The target is an FHA domain containing protein from Chthoniobacter.

Target sequence: MKILTIGRKGTDIVLEDAEKQISRLHAELTITDNGRYYLVDCGSSNGTAIKRNGAWKPVKQEYVSGDDEVRFGGYFSIQVSDLLRKAQEPVTRYS

Starting minibinder: SQKAELARLAGRLVYLAERIERGPSPALQREFQEARQRFYRIRRELWDRGALTRAELARHKRFLEFMRKRFPPVVMPQ

Predicted starting complex, target first:
């Protein structure tokens, strides 16, 4: 069981958002022991959504799959598999 | 204070989860969801203004991991 925090600042997954639509602490993604993903909005200012049938559905908490597309705030969307890939990128890696 | 409210909400979340585990009801589930949303909102507000330390955020993360592990049908319903 692992929780990854998502936001603009100080979180496990840091999303760059020049429009400042993403909260500093926006959401959490849980990786369950059986390999499922559970997305929770952390009371964000501009909301969290999941794409269903070509439209954005608001989400407070929902099971998601790697091929689901999710949106944080009004502009930033990403596939869950790409979110997970971002969690593996070294934040302090400097070349 | 908001930190005292977070501590109270954490205790309430455990209490409601134990109640739901013994006897689920739509009213108890709604109370749990509302308390959880309030917990998240207050934590975010503290984080936004720099009033929550990294150690405190980590402690809240460990608490939420405990809740998900101990009460999975309540915390992560299908």
């Amino acid at each position: 069981m692992k929780i990854l925090t998502i936001g603009r600042k100080g979180t496990d997954i840091v999303l760059e958002d020049a429009e400042k639509q993403i909260s500093r602490l926006h959401a959490e993604l849980t990786i369950t022991d059986n390999g499922r993903y559970y997305l929770v909005d952390c009371g964000s200012s501009n909301g969290t959504a999941i794409k269903r049938n070509g439209a954005w559905k608001p989400v407070k908490q929902e099971y998601v799959s790697g091929d689901d597309e999710v949106r944080f705030g009004g502009y930033f969307s990403i596939q869950v598999s790409d979110l997970l890939r971002k969690a593996q990128e070294p934040v302090t890696r400097y070349s | 204070s908001q930190k005292a409210e977070l501590a109270r909400l954490a205790g309430r979340l455990v209490y409601l989860a134990e109640r739901i585990e013994r006897g689920p009801s739509p009213a108890l589930q709604r109370e749990f969801q509302e308390a959880r949303q309030r917990f998240y909102r207050i934590r975010r507000e503290l984080w936004d203004r720099g009033a929550l330390t990294r150690a405190e955020l980590a402690r809240h993360k460990r608490f939420l991991e405990f809740m998900r592990k101990r009460f999975p049908p309540v915390v992560m319903p299908q």

All structures and outcomes here come from computer predictions, and none was measured in an experiment.

## Round 1: E65->F

The binder's E65, on helix 3, lay against I3 in a strand of the target. With E65->F, predicted affinity fell sharply, and the complex could no longer be modelled reliably. An aromatic ring might seem a natural partner for isoleucine, but it may have been too bulky for this spot. The starting design remained the current lead.

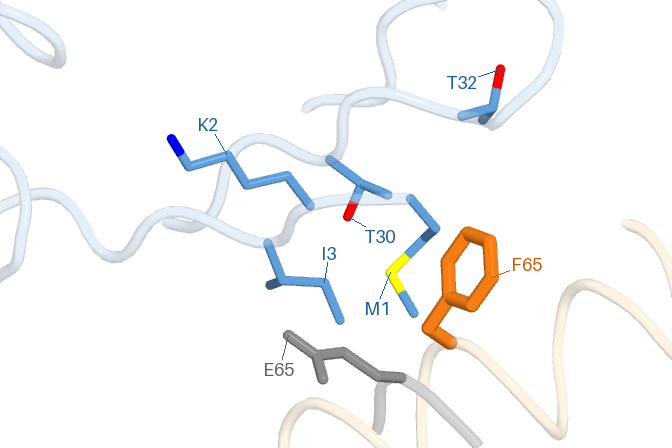
E65->F near target M1, K2, I3, T30 and T32, with the old side chain in gray, the new one in orange and target residues in blue. Each close-up shows one of several predicted models, with close polar atoms joined by dashes; some don't hold up in repeat predictions, and the text doesn't count them.

## Round 2: D48->Q

On helix 2, the binder's D48 made a hydrogen bond through its backbone to R24 in a target loop. D48->Q left predicted affinity about the same and was not kept. Glutamine preserved that bond and also rested against R24, while binder R44 gained a hydrogen bond to target S45. The negative charge at position 48 was apparently dispensable.

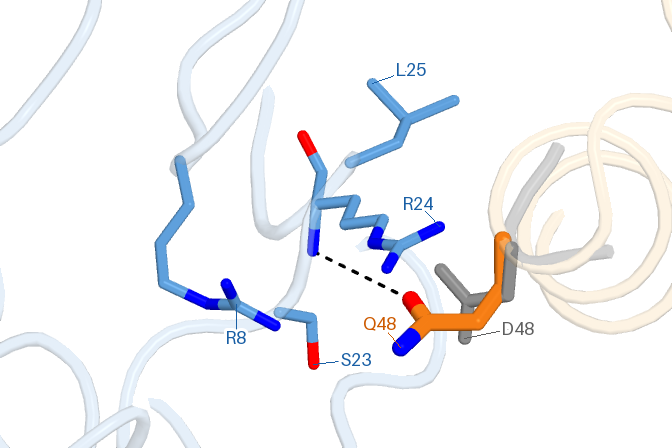
D48->Q beside target R8, S23, R24 and L25.

## Round 3: Q37->M

Q37, also on the binder's helix 2, leaned on the target's K60. The Q37->M design was expected to be a stronger binder and became the current lead. Yet methionine made no lasting contact with the target, so the contacts do not explain the gain.

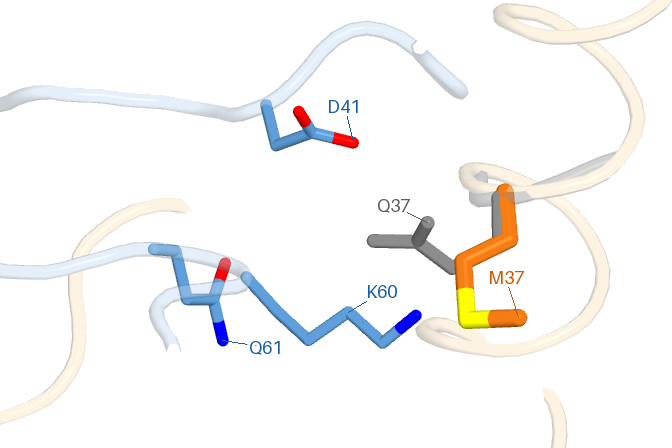
Q37->M with target D41, K60 and Q61.

## Round 4: R36->L + M37->F + D48->E

All three mutations lay on helix 2. Binder R36 had hydrogen bonded to target Q61, M37 had no stable partner, and D48 held target R24 through its own backbone. Predicted affinity rose, and the current lead took on all three changes.

L36 only grazed target Q61, but F37 settled against K60 and Q61. E48 lay along target R24 and hydrogen bonded to its backbone, perhaps thanks to glutamate's longer reach. Elsewhere, binder R44 met target L25 and binder P77 met Q61, while binder Y40 lost its hydrogen bond to target E28. No single mutation can be credited.

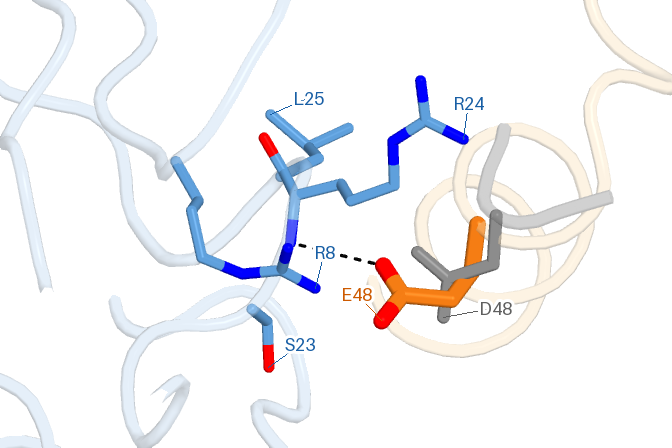
D48->E, one of this round's mutations, beside target R8, S23, R24 and L25.

## Round 5: F37->L + R44->N + V75->K

On helix 2, F37 touched target K60 and Q61, while R44 stretched across target L25, C42 and G43 and hydrogen bonded to the G43 backbone. V75, in the binder's tail loop, just brushed target Y38 and Q61. Together the mutations were expected to hurt badly, and they were dropped. No trustworthy binding arrangement emerged, leaving it unclear whether the smaller helix residues, the new charge in the tail or their combination was responsible.

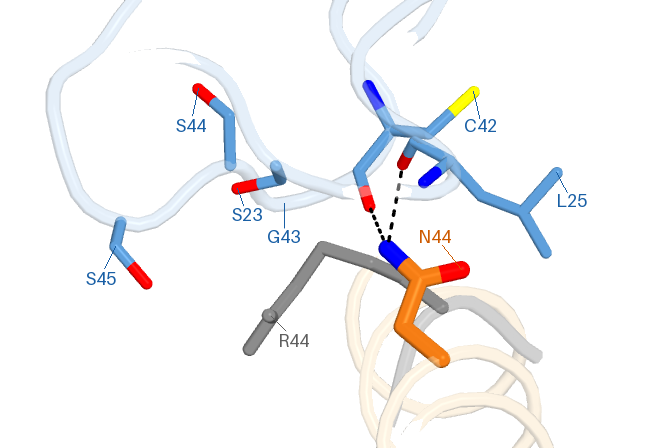
R44->N, one of this round's mutations, among target S23, L25, C42, G43, S44 and S45.

## Round 6: F37->Q + R43->L + M76->Y

Besides F37, which sat against target K60 and Q61, this round changed R43 on helix 2 and M76 in the tail. Binder R43 touched target L25 and formed a salt bridge with E28, and binder M76 nestled among target T32, Y38 and Y63. The result was expected to be a much weaker binder, so the current lead stood.

The model found no convincing placement for it. Leucine cannot form the salt bridge, and tyrosine is wider and stiffer than methionine. Either could have mattered, but neither was tested alone.

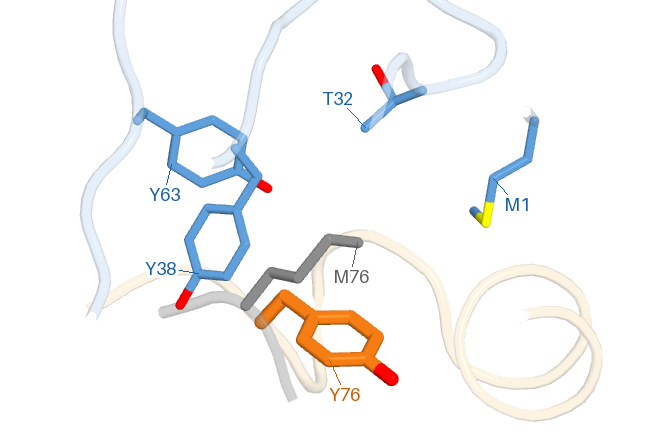
M76->Y, one of this round's mutations, near target M1, T32, Y38 and Y63.

## Round 7: R54->M

R54, on the binder's helix 3, donated a hydrogen bond to the backbone of G10 in a target loop. Predicted affinity dropped steeply with R54->M, which was discarded. Methionine hardly reached G10, and in the tail, binder P77 left target Q61 while Q78 gained a hydrogen bond to target R36. Methionine has no donor in its side chain, so the likely cost was leaving the G10 backbone without a polar partner.

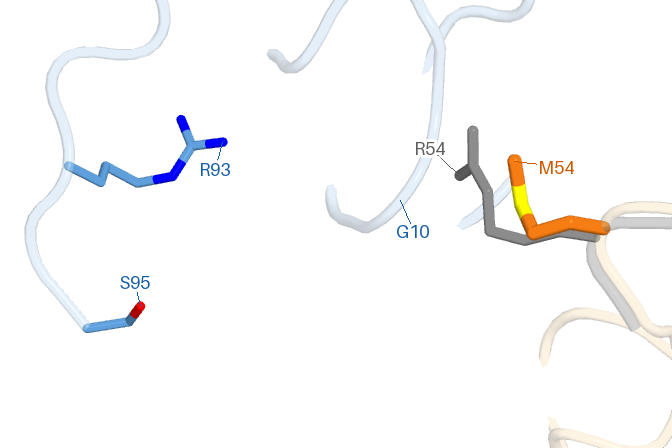
R54->M with target G10, R93 and S95.

## Round 8: R68->M

In the current lead, R68 on helix 3 touched target M1 and hydrogen bonded to T30. R68->M was expected to help greatly, and this design became the current lead.

Methionine fitted against target M1, I3 and T30. Its neighbours closed in too, with binder L64 reaching target I3, E65 reaching K2 and M76 reaching M1. This patch of the target is largely nonpolar, so a flexible, uncharged side chain probably suited it better than arginine, whose charge is costly to shield from water.

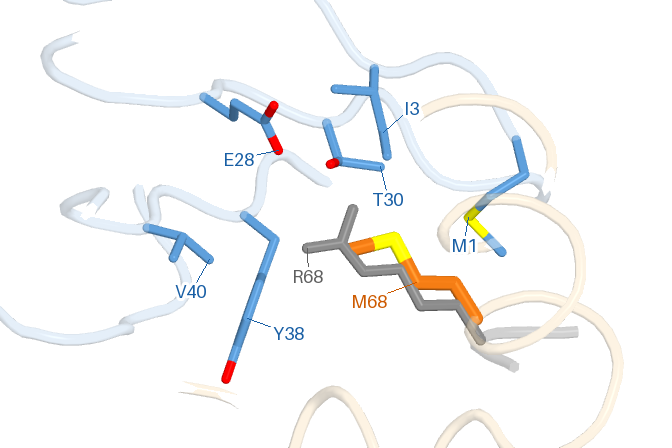
R68->M facing target M1, I3, E28, T30, Y38 and V40.

## Round 9: R43->N + M68->L + M76->K

Binder R43 paired with target E28, the newly adopted M68 covered target M1, I3 and T30, and binder M76 sat among target M1, T32, Y38 and Y63. With all three replaced, predicted affinity fell a long way, and none was carried forward.

N43 was only in glancing contact with target L25 and E28, L68 retained M1 alone, and K76 had no consistent partner. Losing the salt bridge along with much of the nonpolar packing plausibly explained the fall, though the share of each mutation is unknown.

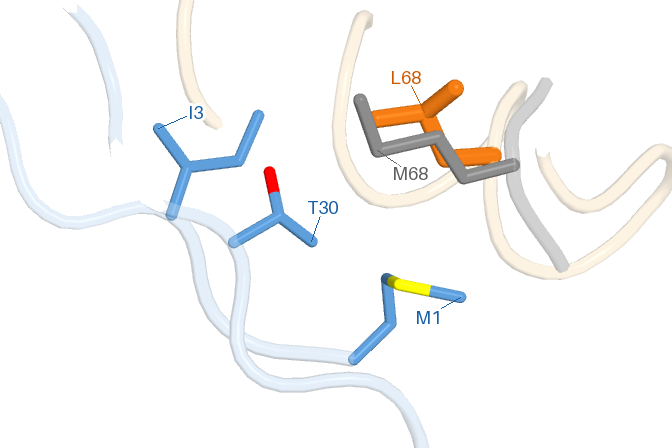
M68->L, one of this round's mutations, near target M1, I3 and T30.

## Round 10: E48->V

The binder's E48 lay against target R24, with hydrogen bonds from both its backbone and its side chain. E48->V gave what was expected to be a far weaker binder and was set aside.

Valine still touched R24 and kept the backbone bond, but neighbouring binder W47 lost its hold on target K9 and G10. The missing side-chain bond is unlikely to be the whole story, since aspartate and glutamine had done without it. Valine is nonpolar and branches close to the backbone, which suits helices poorly and may have displaced W47.

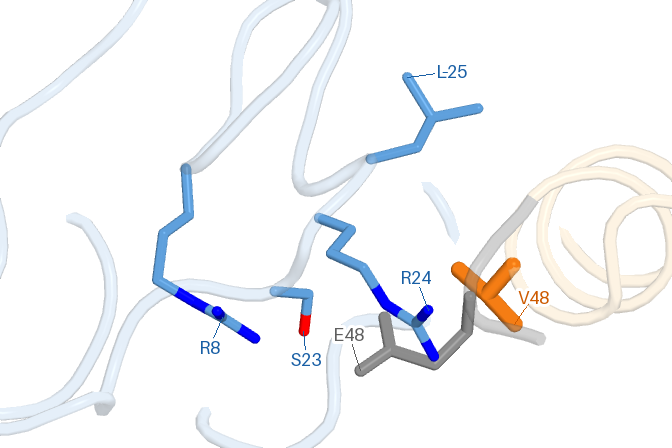
E48->V beside target R8, S23, R24 and L25.

## Round 11: Q33->F

Q33, on the binder's helix 2, was hydrogen bonded to target Q61. Q33->F was expected to hurt considerably, and the current lead stayed unchanged. The ring lay against target K60 and Q61 but could not replace the bond. The tail also rearranged: binder P73 and V75 found target Y38 and Y63, respectively, while M76 came away from M1, T32 and Y38. Those new contacts seem to have been a poor trade for the ones lost.

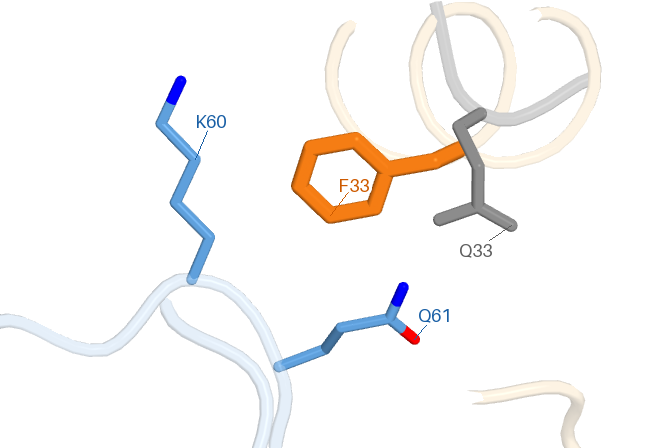
Q33->F next to target K60 and Q61.

## Round 12: E48->F

This round returned to binder E48, which rested on target R24 and hydrogen bonded with it. Predicted affinity plunged with E48->F, and the mutation was rejected. There was no dependable model of the complex to inspect. Taken with the valine result, this suggested that the position beside the R24 loop prefers a polar side chain, and the ring's bulk may have added to the trouble.

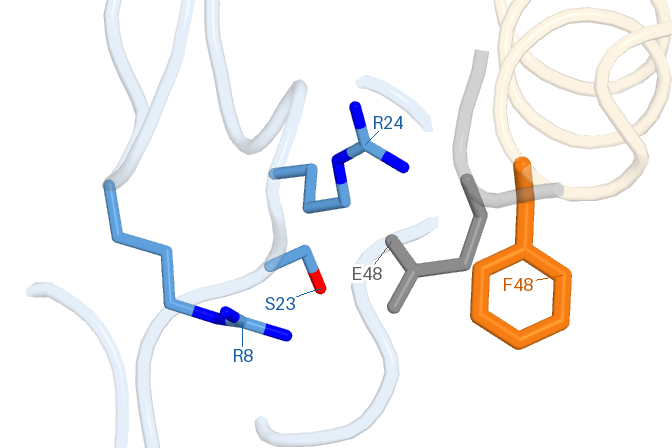
E48->F beside target R8, S23 and R24.

## Round 13: F37->Q

Binder F37 now rested on target K60 alone, and F37->Q restored the starting residue. The change was expected to make little difference, so the current lead kept phenylalanine.

Glutamine scarcely met K60, while the backbone of binder V75 gained a hydrogen bond to target Q61 and a few peripheral contacts slipped. The ring evidently contributed little in this background. That points toward R43->L, M76->Y or both as the problem in round 6, although the current lead had changed since then.

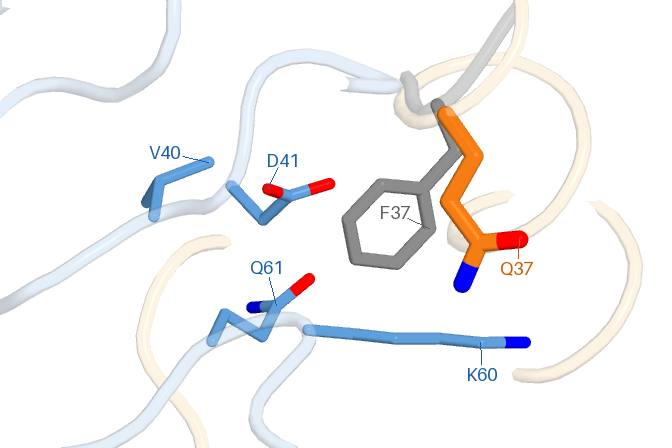
F37->Q with target V40, D41, K60 and Q61.

## Round 14: W47->K

W47, on the binder's helix 2, spanned target G10, R24 and L25 and hydrogen bonded to the backbone of K9. The W47->K design was expected to be a much weaker binder and went no further. Its position on the target could not be predicted with any certainty. Lysine lacks the broad, flat ring that bridged these loops, and it would bring a positive charge close to target K9 and R24.

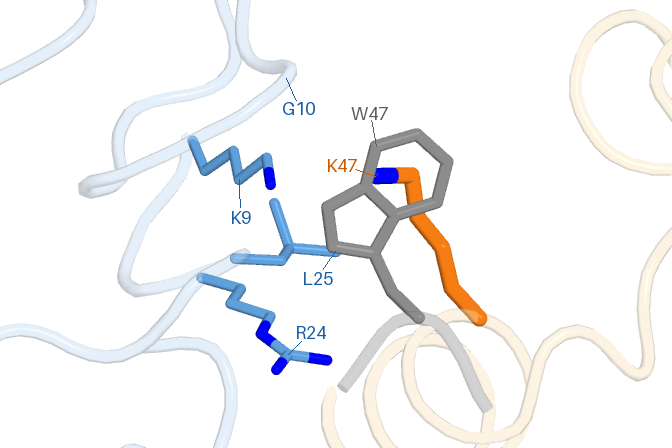
W47->K among target K9, G10, R24 and L25.

## Round 15: R44->G

The binder's R44 ran across target L25, C42 and G43, with a hydrogen bond to the G43 backbone. R44->G caused a large fall in predicted affinity and was not adopted. Glycine made only faint contact with L25 and C42, and binder W47, a helical turn away, let go of target K9 and G10. Glycine offers no side-chain hydrogen bond and tends to loosen helices, either of which could have unsettled this stretch.

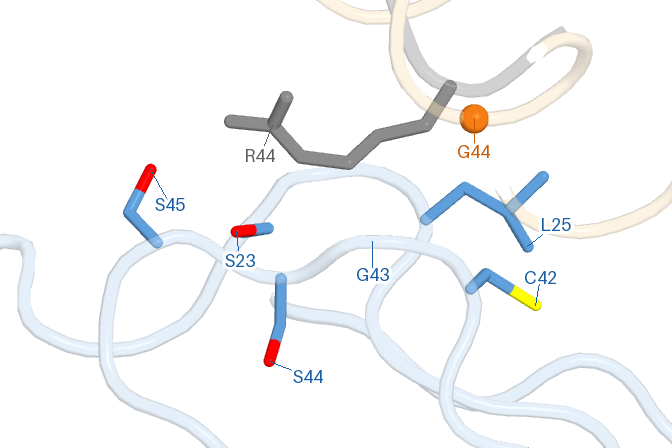
R44->G among target S23, L25, C42, G43, S44 and S45.

## Round 16: R44->S

The same binder arginine, with its contacts to target L25, C42 and G43, was next changed by R44->S. Predicted affinity held roughly steady, and the current lead retained R44.

Serine hydrogen bonded to the backbone of target L25 and touched C42, while binder F37 reached target V40 and R43 regained L25. Arginine's length and charge thus appeared optional if a smaller residue could still grip the target's backbone. Asparagine is polar too, but its companion mutations in round 5 prevented a fair comparison.

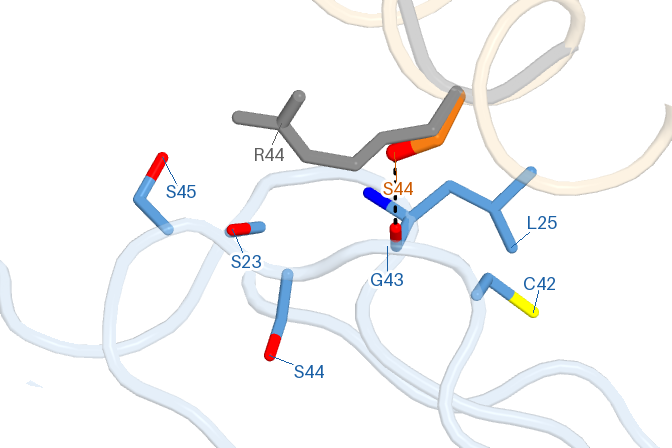
R44->S among target S23, L25, C42, G43, S44 and S45.

## Round 17: R54->Q

Binder R54 still hydrogen bonded to the backbone of target G10. R54->Q was expected neither to help nor to hurt appreciably, and arginine stayed. Glutamine made the same bond with its amide. Set beside the methionine result in round 7, this suggested that a hydrogen bond donor mattered more here than a positive charge.

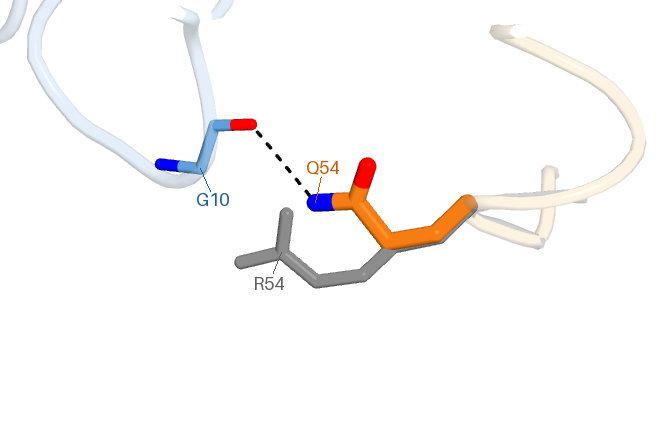
R54->Q next to target G10.

## The final design

The best design was the one from round 8, carrying R36->L + Q37->F + D48->E + R68->M relative to the start. It was expected to be a much stronger binder than the starting design, and its interface was modelled with confidence.

Final sequence: SQKAELARLAGRLVYLAERIERGPSPALQREFQEALFRFYRIRRELWERGALTRAELARHKRFLEFMMKRFPPVVMPQ

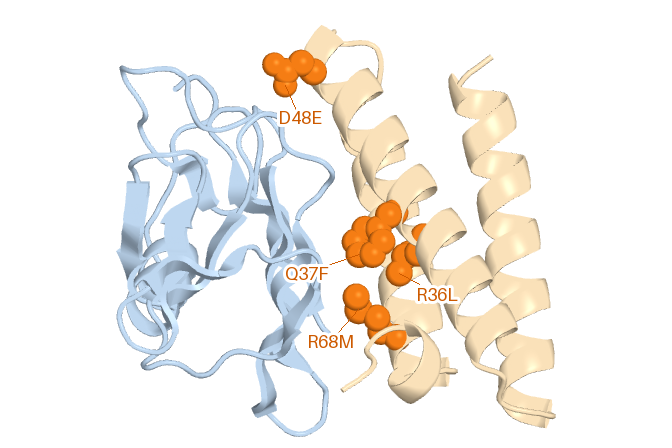
The final complex, with the target in pale blue, the binder in pale orange and the side chains that differ from the start as orange spheres.

## What this target wants from a binder

The predictions favor flexible, nonpolar packing on the target's M1, I3 and T30. Methionine at binder position 68 gave the clearest gain, with L64 beside it and M76 extending the cover to target T32, Y38 and Y63. Aromatic rings were not a general substitute, as phenylalanine at 65 and 33 was strongly disfavored.

At the target's loops, the predictions favor keeping binder W47 against K9, G10, R24 and L25, with polar residues around it. Position 48 accepted aspartate, glutamate or glutamine, position 44 arginine or serine, and position 54 arginine or glutamine. The last two appear to need a hydrogen bond to the target's backbone more than a charge. Lysine at 47, valine or phenylalanine at 48, glycine at 44 and methionine at 54 are best avoided.

At the edge, the models favor a hydrogen bond from binder Q33 to target Q61, while position 37 was more forgiving. The salt bridge from binder R43 to target E28 looks worth preserving, although R43, like M76, was only changed alongside other residues. Binder K61 and K69 also paired with target D12 and D33, respectively, but their importance went untested.